Biochemist: The target is an MbtH-like domain-containing protein, with this sequence: MTSVFDRDDIQFQVVVNHEEQYSIWPDYKAIPNGWRAVGKSGLKKDCLAYIDEVWTDMRPLSLRQQMAEAAAQ

The starting binder is a nanobody, numbered sequentially along its chain: QVQLQESGGGLVQAGGSLRVSCAASGRGSFINSWAWFRQAPGKEREFLAAMNIAGETTYGDSVRGRFTISRDYAKNSVDLQLDGLRPEDTAVYYCAANNFFGLFGDYEDYDYWGQGTQVTVSS

A model of the two together, with the target as the first chain:
């Protein structure tokens, strides 16, 4: 059995949450609450390549802000 | 390709503790959902714990209260703390992952799998 997550023949879209964390999502399914489309879609591999380019700090935004405030003094 | 590598398995006495870890690497290794499974000889893979990128967790009934899943954003890794170990916990422990947001307990929901690490609990 092949899960929807392993499909290479359907369209996905890139979504992002309020913590600037990214995921891929089948474009035929409703986007979960708390996530929004970024405007990139394509095959799974294309969406993953896009995320690889844009998501370089995997810490959630709230943690990044907390650490930046601690460092700034 | 995403590669998952488990570590931390070994031999431990009943009642003891052990920590197993799983690190993700390679292109596309931004994991949205992590899970741990185990498999004893002659048995099906058993779900132990899962965590998603939002920090939500779920546990299998047989391990609830004894095992704890956690993650390290900087190391791109997930740990499973194994407490109160019993001989029936002896198995190969597998890390699993995928790129989709959710909380999944079925092994068929995961795209990426580690090679497994052996945990042996002596009586």
């Amino acid at each position: 059995m092949t899960s929807v997550f392993d499909r290479d023949d359907i369209q996905f879209q890139v979504v992002v949450n309020h913590e600037e964390q990214y995921s891929i999502w089948p474009d035929y399914k409703a986007i979960p609450n708390g996530w929004r489309a970024v405007g990139k879609s394509g095959l799974k591999k294309d969406c993953l390549a896009y995320i690889d380019e844009v998501w370089t700090d995997m810490r959630p935004l709230s943690l990044r802000q907390q650490m930046a405030e601690a460092a700034a003094q | 390709q995403v590669q998952l590598q488990e570590s931390g398995g070994g031999l431990v006495q009943a009642g003891g503790s052990l920590r197993v870890s799983c690190a993700a690497s390679g292109r596309g290794s931004f994991i949205n959902s992590w899970a741990w499974f185990r498999q004893a000889p002659g048995k099906e893979r058993e779900f132990l714990a899962a965590m998603n990128i939002a920090g939500e967790t779920t546990y299998g009934d047989s391990v609830r209260g004894r095992f704890t899943i956690s993650r390290d954003y900087a190391k791109n890794s997930v740990d499973l703390q194994l407490d109160g170990l019993r001989p029936e916990d002896t198995a190969v422990y597998y890390c699993a992952a995928n790129n989709f947001f959710g909380l999944f307990g079925d092994y068929e929901d995961y795209d990426y799998w580690g090679q497994g690490t052996q945990v042996t609990v002596s009586s």

How does it sit on the target?

Structural biologist: The predictions give it no reliable placement. All the structures and binding outcomes we discuss are computed, and none is measured. Each candidate is built on the running best and compared with it, beginning with this starting design.

Biochemist: What happens with glutamine in place of Asp111, in the binder's CDR3?

Structural biologist: Predicted binding is about the same. The edit removes a negative charge, but neither version settles into a dependable pose, and the running best stays.

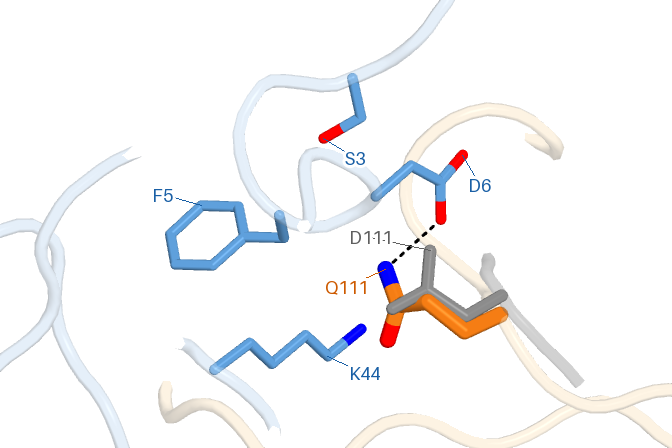
Glutamine (orange) in place of binder Asp111 (gray), with target residues Ser3, Phe5, Asp6 and Lys44 in blue. Dashes in these pictures mark polar contacts in a single prediction; the discussion ignores those that don't recur across predictions.

Biochemist: And asparagine in place of Arg27 in CDR1, together with glutamate in place of Asp111?

Structural biologist: That candidate is expected to be a weaker binder. One edit removes a positive charge and the other lengthens an acidic side chain. Without a trustworthy pose or separate comparisons, neither can be blamed.

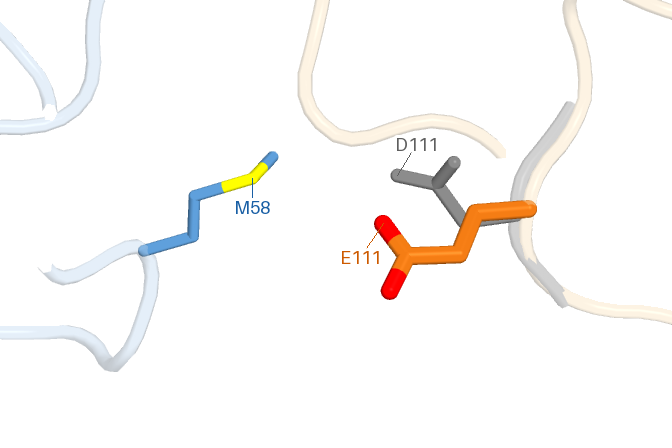
Glutamate in place of binder Asp111, with target Met58 and the old binder laid onto the new pose.

Biochemist: What about methionine in place of Phe30, in CDR1?

Structural biologist: We expect a weaker binder. A flexible, greasy chain replaces an aromatic ring, but there are no reliable contacts to explain the drop.

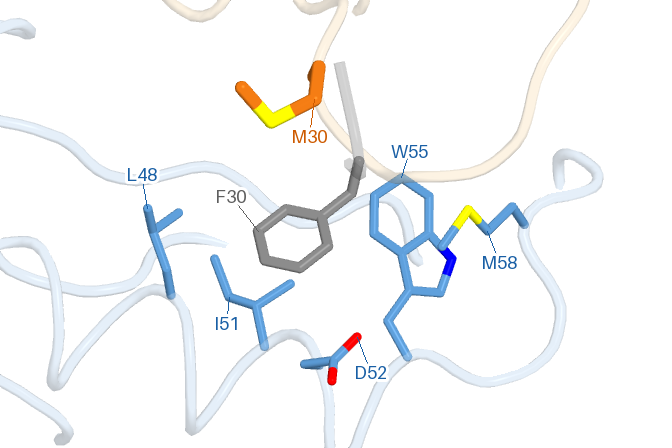
Methionine in place of binder Phe30, with target Leu48, Ile51, Asp52, Trp55 and Met58.

Biochemist: In CDR2, how does asparagine in place of Ile53 fare?

Structural biologist: It is expected to be a weaker binder. Losing hydrophobic surface could be the cost, though with the placement unresolved that is only an inference.

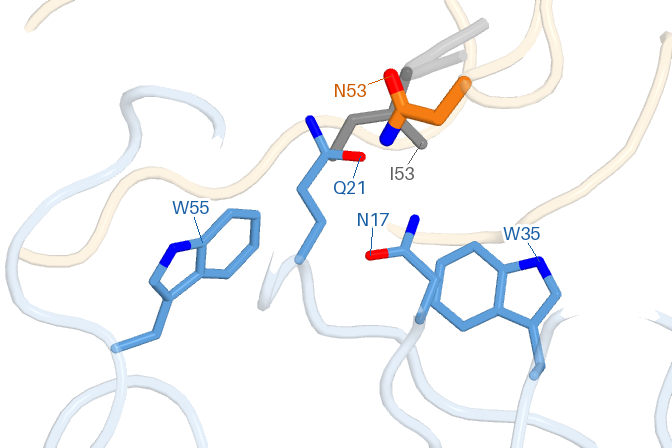
Asparagine in place of binder Ile53, with target Asn17, Gln21, Trp35 and Trp55.

Biochemist: And valine in place of Tyr112, at the end of CDR3?

Structural biologist: This gives a weaker predicted binder. The ring and hydroxyl are gone, but I cannot tie either to a target contact.

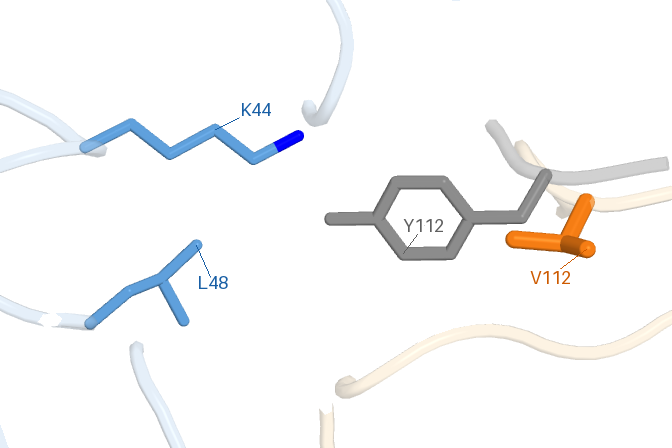
Valine in place of binder Tyr112, with target Lys44 and Leu48.

Biochemist: What does lysine in place of Phe100 do in CDR3?

Structural biologist: A weaker binder is expected. The pose remains uncertain, though a charge would be costly if this position has to lie against nonpolar surface.

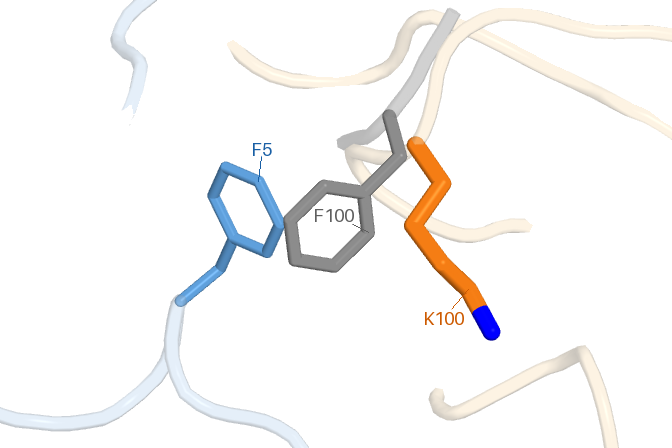
Lysine in place of binder Phe100, with target Phe5 and the old binder laid onto the new pose.

Biochemist: How about tryptophan in place of Tyr112?

Structural biologist: It too is expected to be a weaker binder, with no settled pose. Both a smaller and a larger side chain fall short of tyrosine, for reasons the structures leave open.

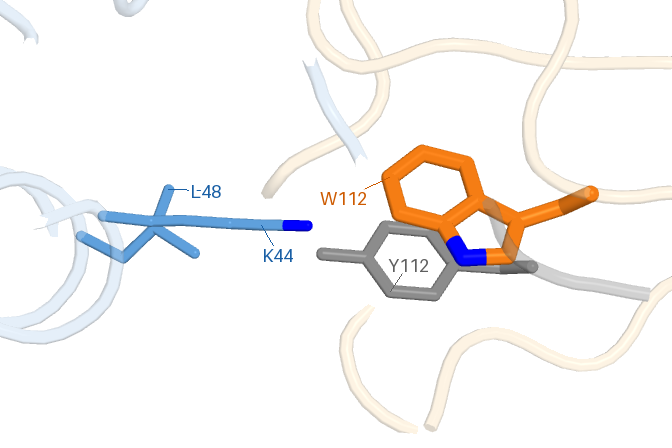
Tryptophan in place of binder Tyr112, with target Lys44 and Leu48.

Biochemist: And tyrosine in place of Phe100?

Structural biologist: The candidate is expected to be a comparable binder. Where phenylalanine has no dependable placement, tyrosine rests against the target's Phe5 and Ile24. That suggests a hydrophobic patch, but the edit is not carried forward.

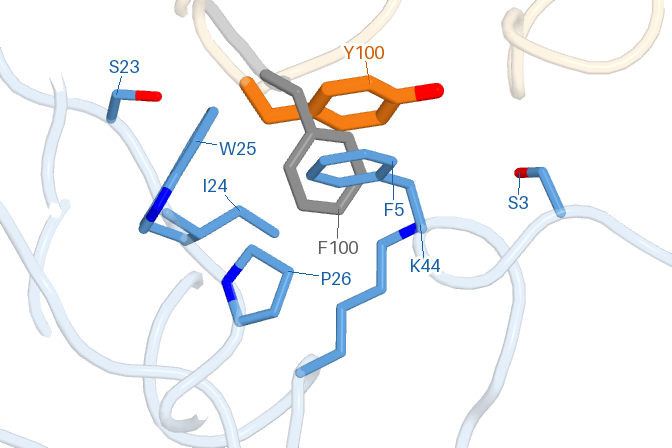
Tyrosine in place of binder Phe100, with target residues including Phe5, Ile24 and Trp25.

Biochemist: What comes of tryptophan in place of Phe30?

Structural biologist: Expected binding hardly changes. The larger ring system seems tolerated, but it does not settle the pose, so phenylalanine stays.

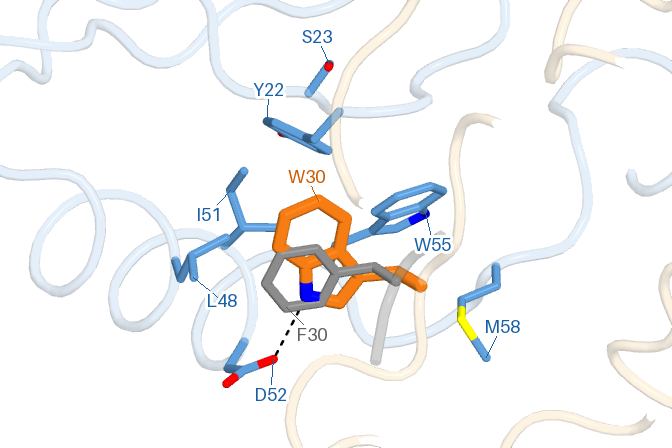
Tryptophan in place of binder Phe30, with target residues including Ile51, Asp52, Trp55 and Met58.

Biochemist: And aspartate in place of Glu108, in CDR3?

Structural biologist: We expect a similar binder. The edit keeps the charge on a shorter side chain, and the placement is still unclear.

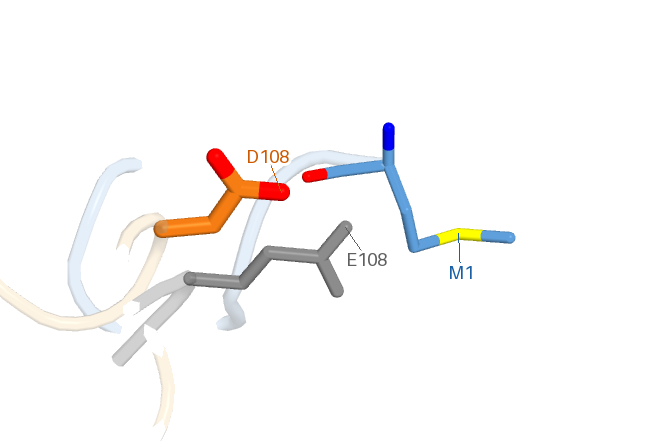
Aspartate in place of binder Glu108, with target Met1.

Biochemist: What about tyrosine in place of Asn98, near the start of CDR3?

Structural biologist: That is expected to be a weaker binder. A bulky ring might disturb the base of the loop, but no reliable structure supports that guess.

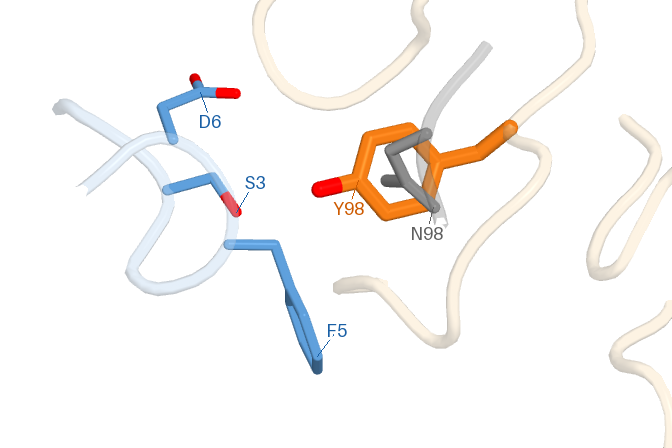
Tyrosine in place of binder Asn98, with target Ser3, Phe5 and Asp6.

Biochemist: In CDR1, what does histidine in place of Asn32 do?

Structural biologist: The prediction is for a weaker binder. Histidine is larger and offers different hydrogen-bonding geometry, but the uncertain pose hides whether either matters.

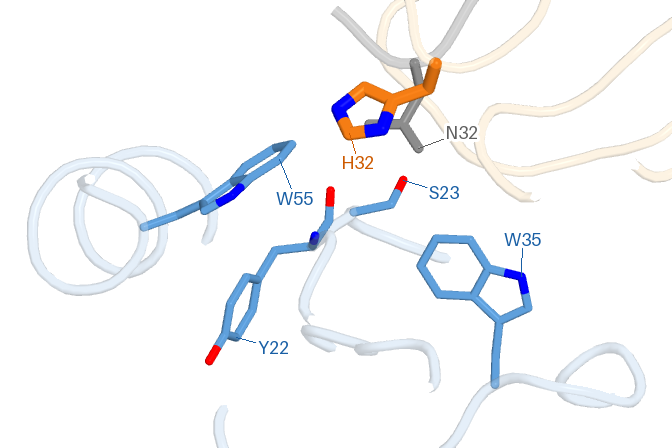
Histidine in place of binder Asn32, with target Tyr22, Ser23, Trp35 and Trp55.

Biochemist: And glutamate in place of Arg27?

Structural biologist: It is expected to be a weaker binder. There are no dependable contacts to compare, but both candidates lacking this arginine fare worse, hinting that its positive charge helps.

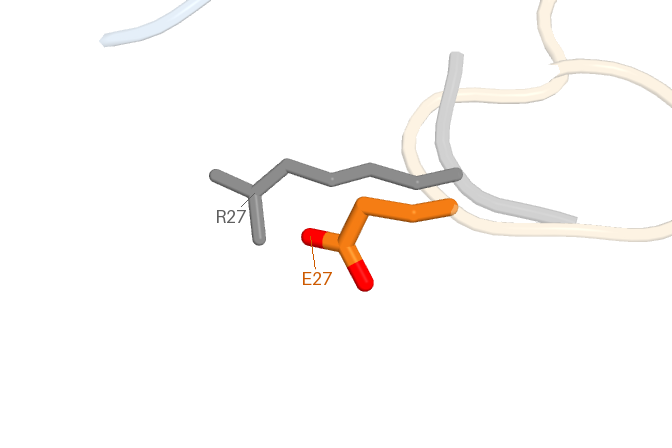
Glutamate in place of binder Arg27, with the old binder laid onto the new pose and no target residue close enough to draw.

Biochemist: How does tyrosine in place of Glu108 compare?

Structural biologist: Predicted binding is much the same, and the pose stays unresolved. With aspartate also neutral, this side chain seems to matter little so far. The starting design remains the running best.

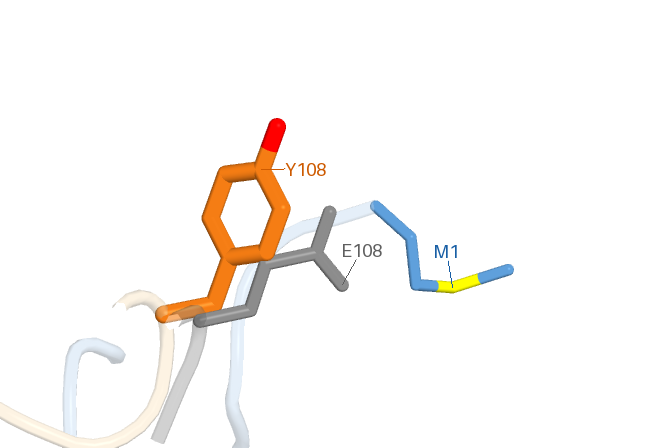
Tyrosine in place of binder Glu108, with target Met1.

Biochemist: What about isoleucine in place of Phe100?

Structural biologist: This candidate is expected to be a stronger binder and becomes the running best. The nanobody now has a credible pose, with Ile100 nestled against the target's Phe5, Phe12, Ile24 and Trp25. I infer that a compact, branched hydrocarbon fits this greasy patch better than a flat ring. That would also explain why tyrosine brings no gain and charged lysine does worse.

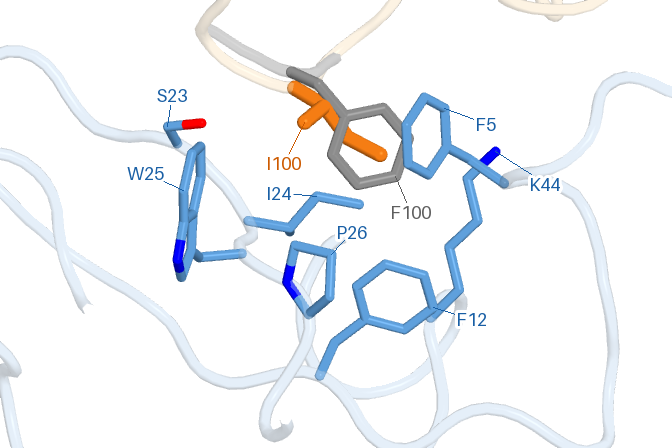
Isoleucine in place of binder Phe100, with target residues including Phe5, Phe12, Ile24 and Trp25.

Biochemist: With Ile100 carried forward, what does aspartate in place of Arg27 do?

Structural biologist: We expect a far weaker binder. In the running best, Arg27 forms a salt bridge with the target's Asp52; with aspartate, the whole pose becomes unreliable. Swapping attraction for repulsion is a plausible cause, and losing that attraction would fit the glutamate and asparagine candidates too. Arginine stays.

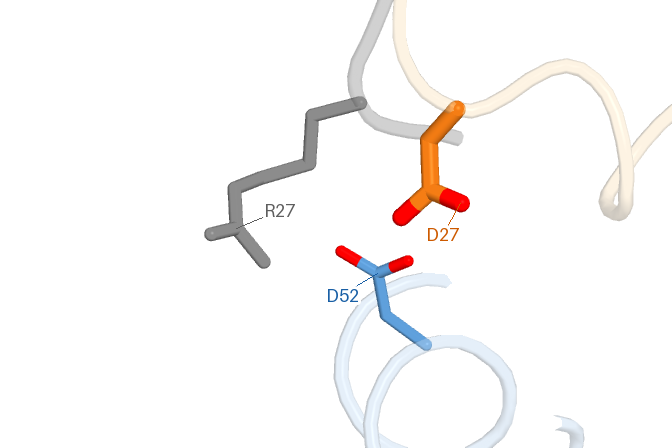
Aspartate in place of binder Arg27, with target Asp52 and the variant laid onto the earlier design's pose.

Biochemist: And lysine in place of Phe30?

Structural biologist: It is expected to be a far stronger binder, and takes over as the running best. Phe30 lies against the target's Ile51, Asp52, Trp55 and Met58. Lys30 keeps the packing on Ile51, Trp55 and Met58 and adds hydrogen bonds to the backbone of Asp52 and Trp55, where a target helix gives way to a loop. Its hydrocarbon stem can cover nonpolar surface while its amino group reaches backbone carbonyls. That pairing probably matters, since methionine and tryptophan lack the charged tip and bring no gain.

Other contacts shift too. The binder's Gly28 backbone gains a hydrogen bond to target Asp52, binder Ile53 meets target Trp55, and framework Tyr73 meets target Met58. Binder Asn32 stops packing against target Ser23, and the Arg27 salt bridge disappears, so this arrangement apparently does not depend on it.

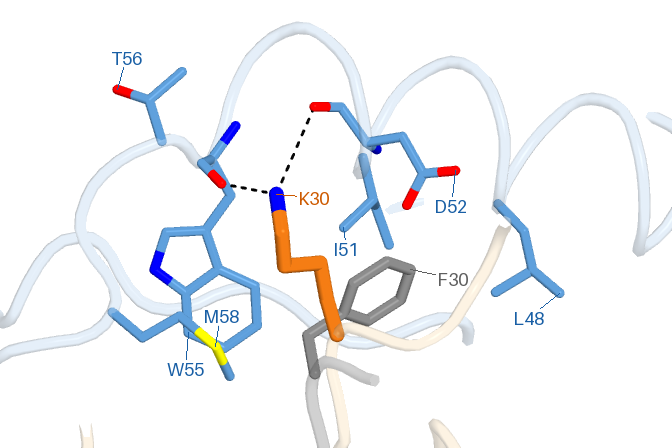
Lysine in place of binder Phe30, with target residues including Ile51, Asp52, Trp55 and Met58.

Biochemist: What about phenylalanine in place of Lys30, together with histidine in place of Asn99 in CDR3?

Structural biologist: A far weaker binder is expected, so neither edit is kept. Phe30 packs against the target's Leu48, Ile51, Asp52 and Trp55 but cannot make lysine's hydrogen bonds. Binder Tyr73 leaves target Met58, while binder Asn32 returns to target Ser23. His99 preserves what Asn99 does, hydrogen bonding through its backbone to the target's Ser23 and Ile24 and packing against Ile24 and Leu48. Since the preceding candidate isolates lysine's advantage over phenylalanine, that reversal probably explains much of the loss; histidine's own effect is unknown.

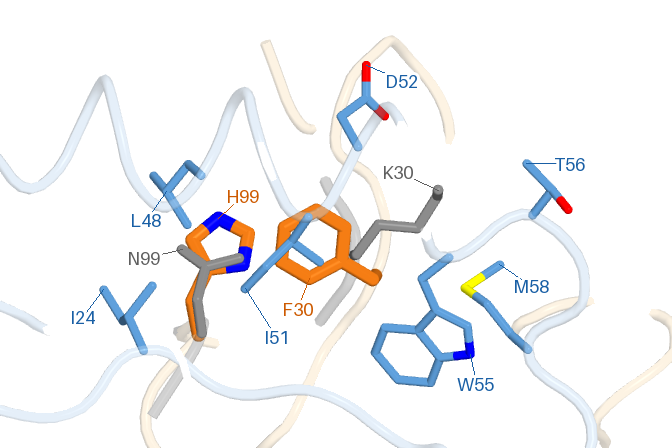
Phenylalanine in place of binder Lys30 and histidine in place of Asn99, with target residues including Ile24, Leu48, Asp52 and Trp55.

Biochemist: And glutamate in place of Ala54 in CDR2, with phenylalanine in place of Tyr110 in CDR3?

Structural biologist: The pair is expected to give a stronger binder, which becomes the running best. Ala54 has no consistent target contact, whereas Glu54 hydrogen bonds to the target's Asn17 and Trp35 and leans against Trp35. Its longer side chain brings a carboxylate within reach of the amide and indole donors. Binder position 110 only grazes target Ser3 with either ring, and binder Phe101 gains packing against target Pro32. The contacts point toward Glu54, but the edits arrive together, so neither can take the credit.

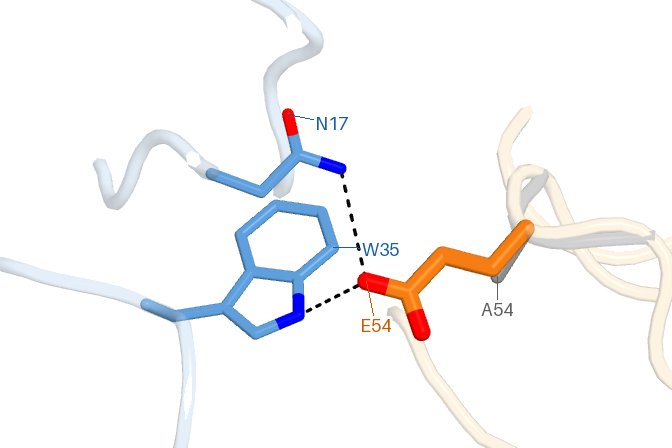
Glutamate in place of binder Ala54, with target Asn17 and Trp35.

Biochemist: Which design is best overall?

Structural biologist: That one, carrying Lys30, Glu54, Ile100 and Phe110. It is expected to be a far stronger binder than the starting design, and its modelled interface is well defined. Its sequence is: QVQLQESGGGLVQAGGSLRVSCAASGRGSKINSWAWFRQAPGKEREFLAAMNIEGETTYGDSVRGRFTISRDYAKNSVDLQLDGLRPEDTAVYYCAANNIFGLFGDYEDFDYWGQGTQVTVSS

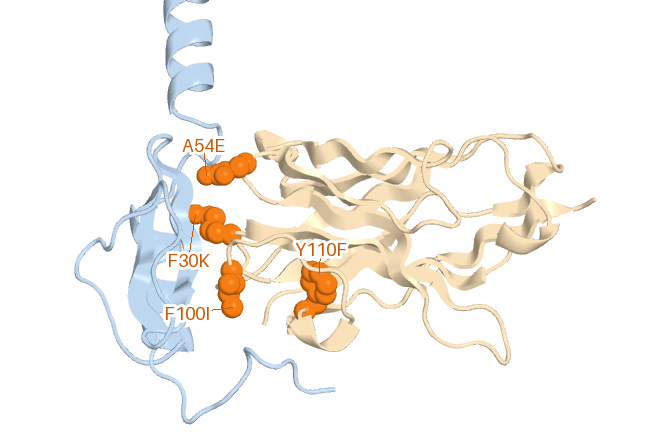
The final complex, with the target pale blue, the binder pale orange and the side chains that differ from the start as orange spheres.

Biochemist: So what does this target want from a binder?

Structural biologist: The predictions favor hydrophobic packing joined to well-placed hydrogen bonds. In CDR3, they favor a branched, nonpolar residue at 100 against the target's Phe5, Ile24 and Trp25, with binder Phe104 also covering Phe5. The backbones of binder Asn99 and Phe101 hold the target strand at Ser23 and Ile24, while Phe101's ring meets target Pro32 and Trp35. Binder Glu108 bonds to target Val4 backbone to backbone, which may explain its tolerance of edits. Binder Asp111 pairs with target Ser3 and Lys44, although glutamine is neutral in the starting design.

In CDR1, they favor lysine at 30, lying across the target's Ile51, Trp55 and Met58 and bonding to the Trp55 backbone. Binder Gly28 bonds to target Asp52, and the small amide of binder Asn32 reaches the backbone of target Tyr22. In CDR2, they favor hydrophobic Ile53 against the target's Gln21, Trp35 and Trp55 and, more tentatively, glutamate at 54 facing target Asn17 and Trp35. Framework Tyr73 covers the target's Met58, Arg59 and Pro60.

On the binder, they argue against acidic residues at 27, lysine at 100 and purely greasy side chains at 30. With less structural support, they also discourage histidine at 32, asparagine at 53, tyrosine at 98, and valine or tryptophan at 112.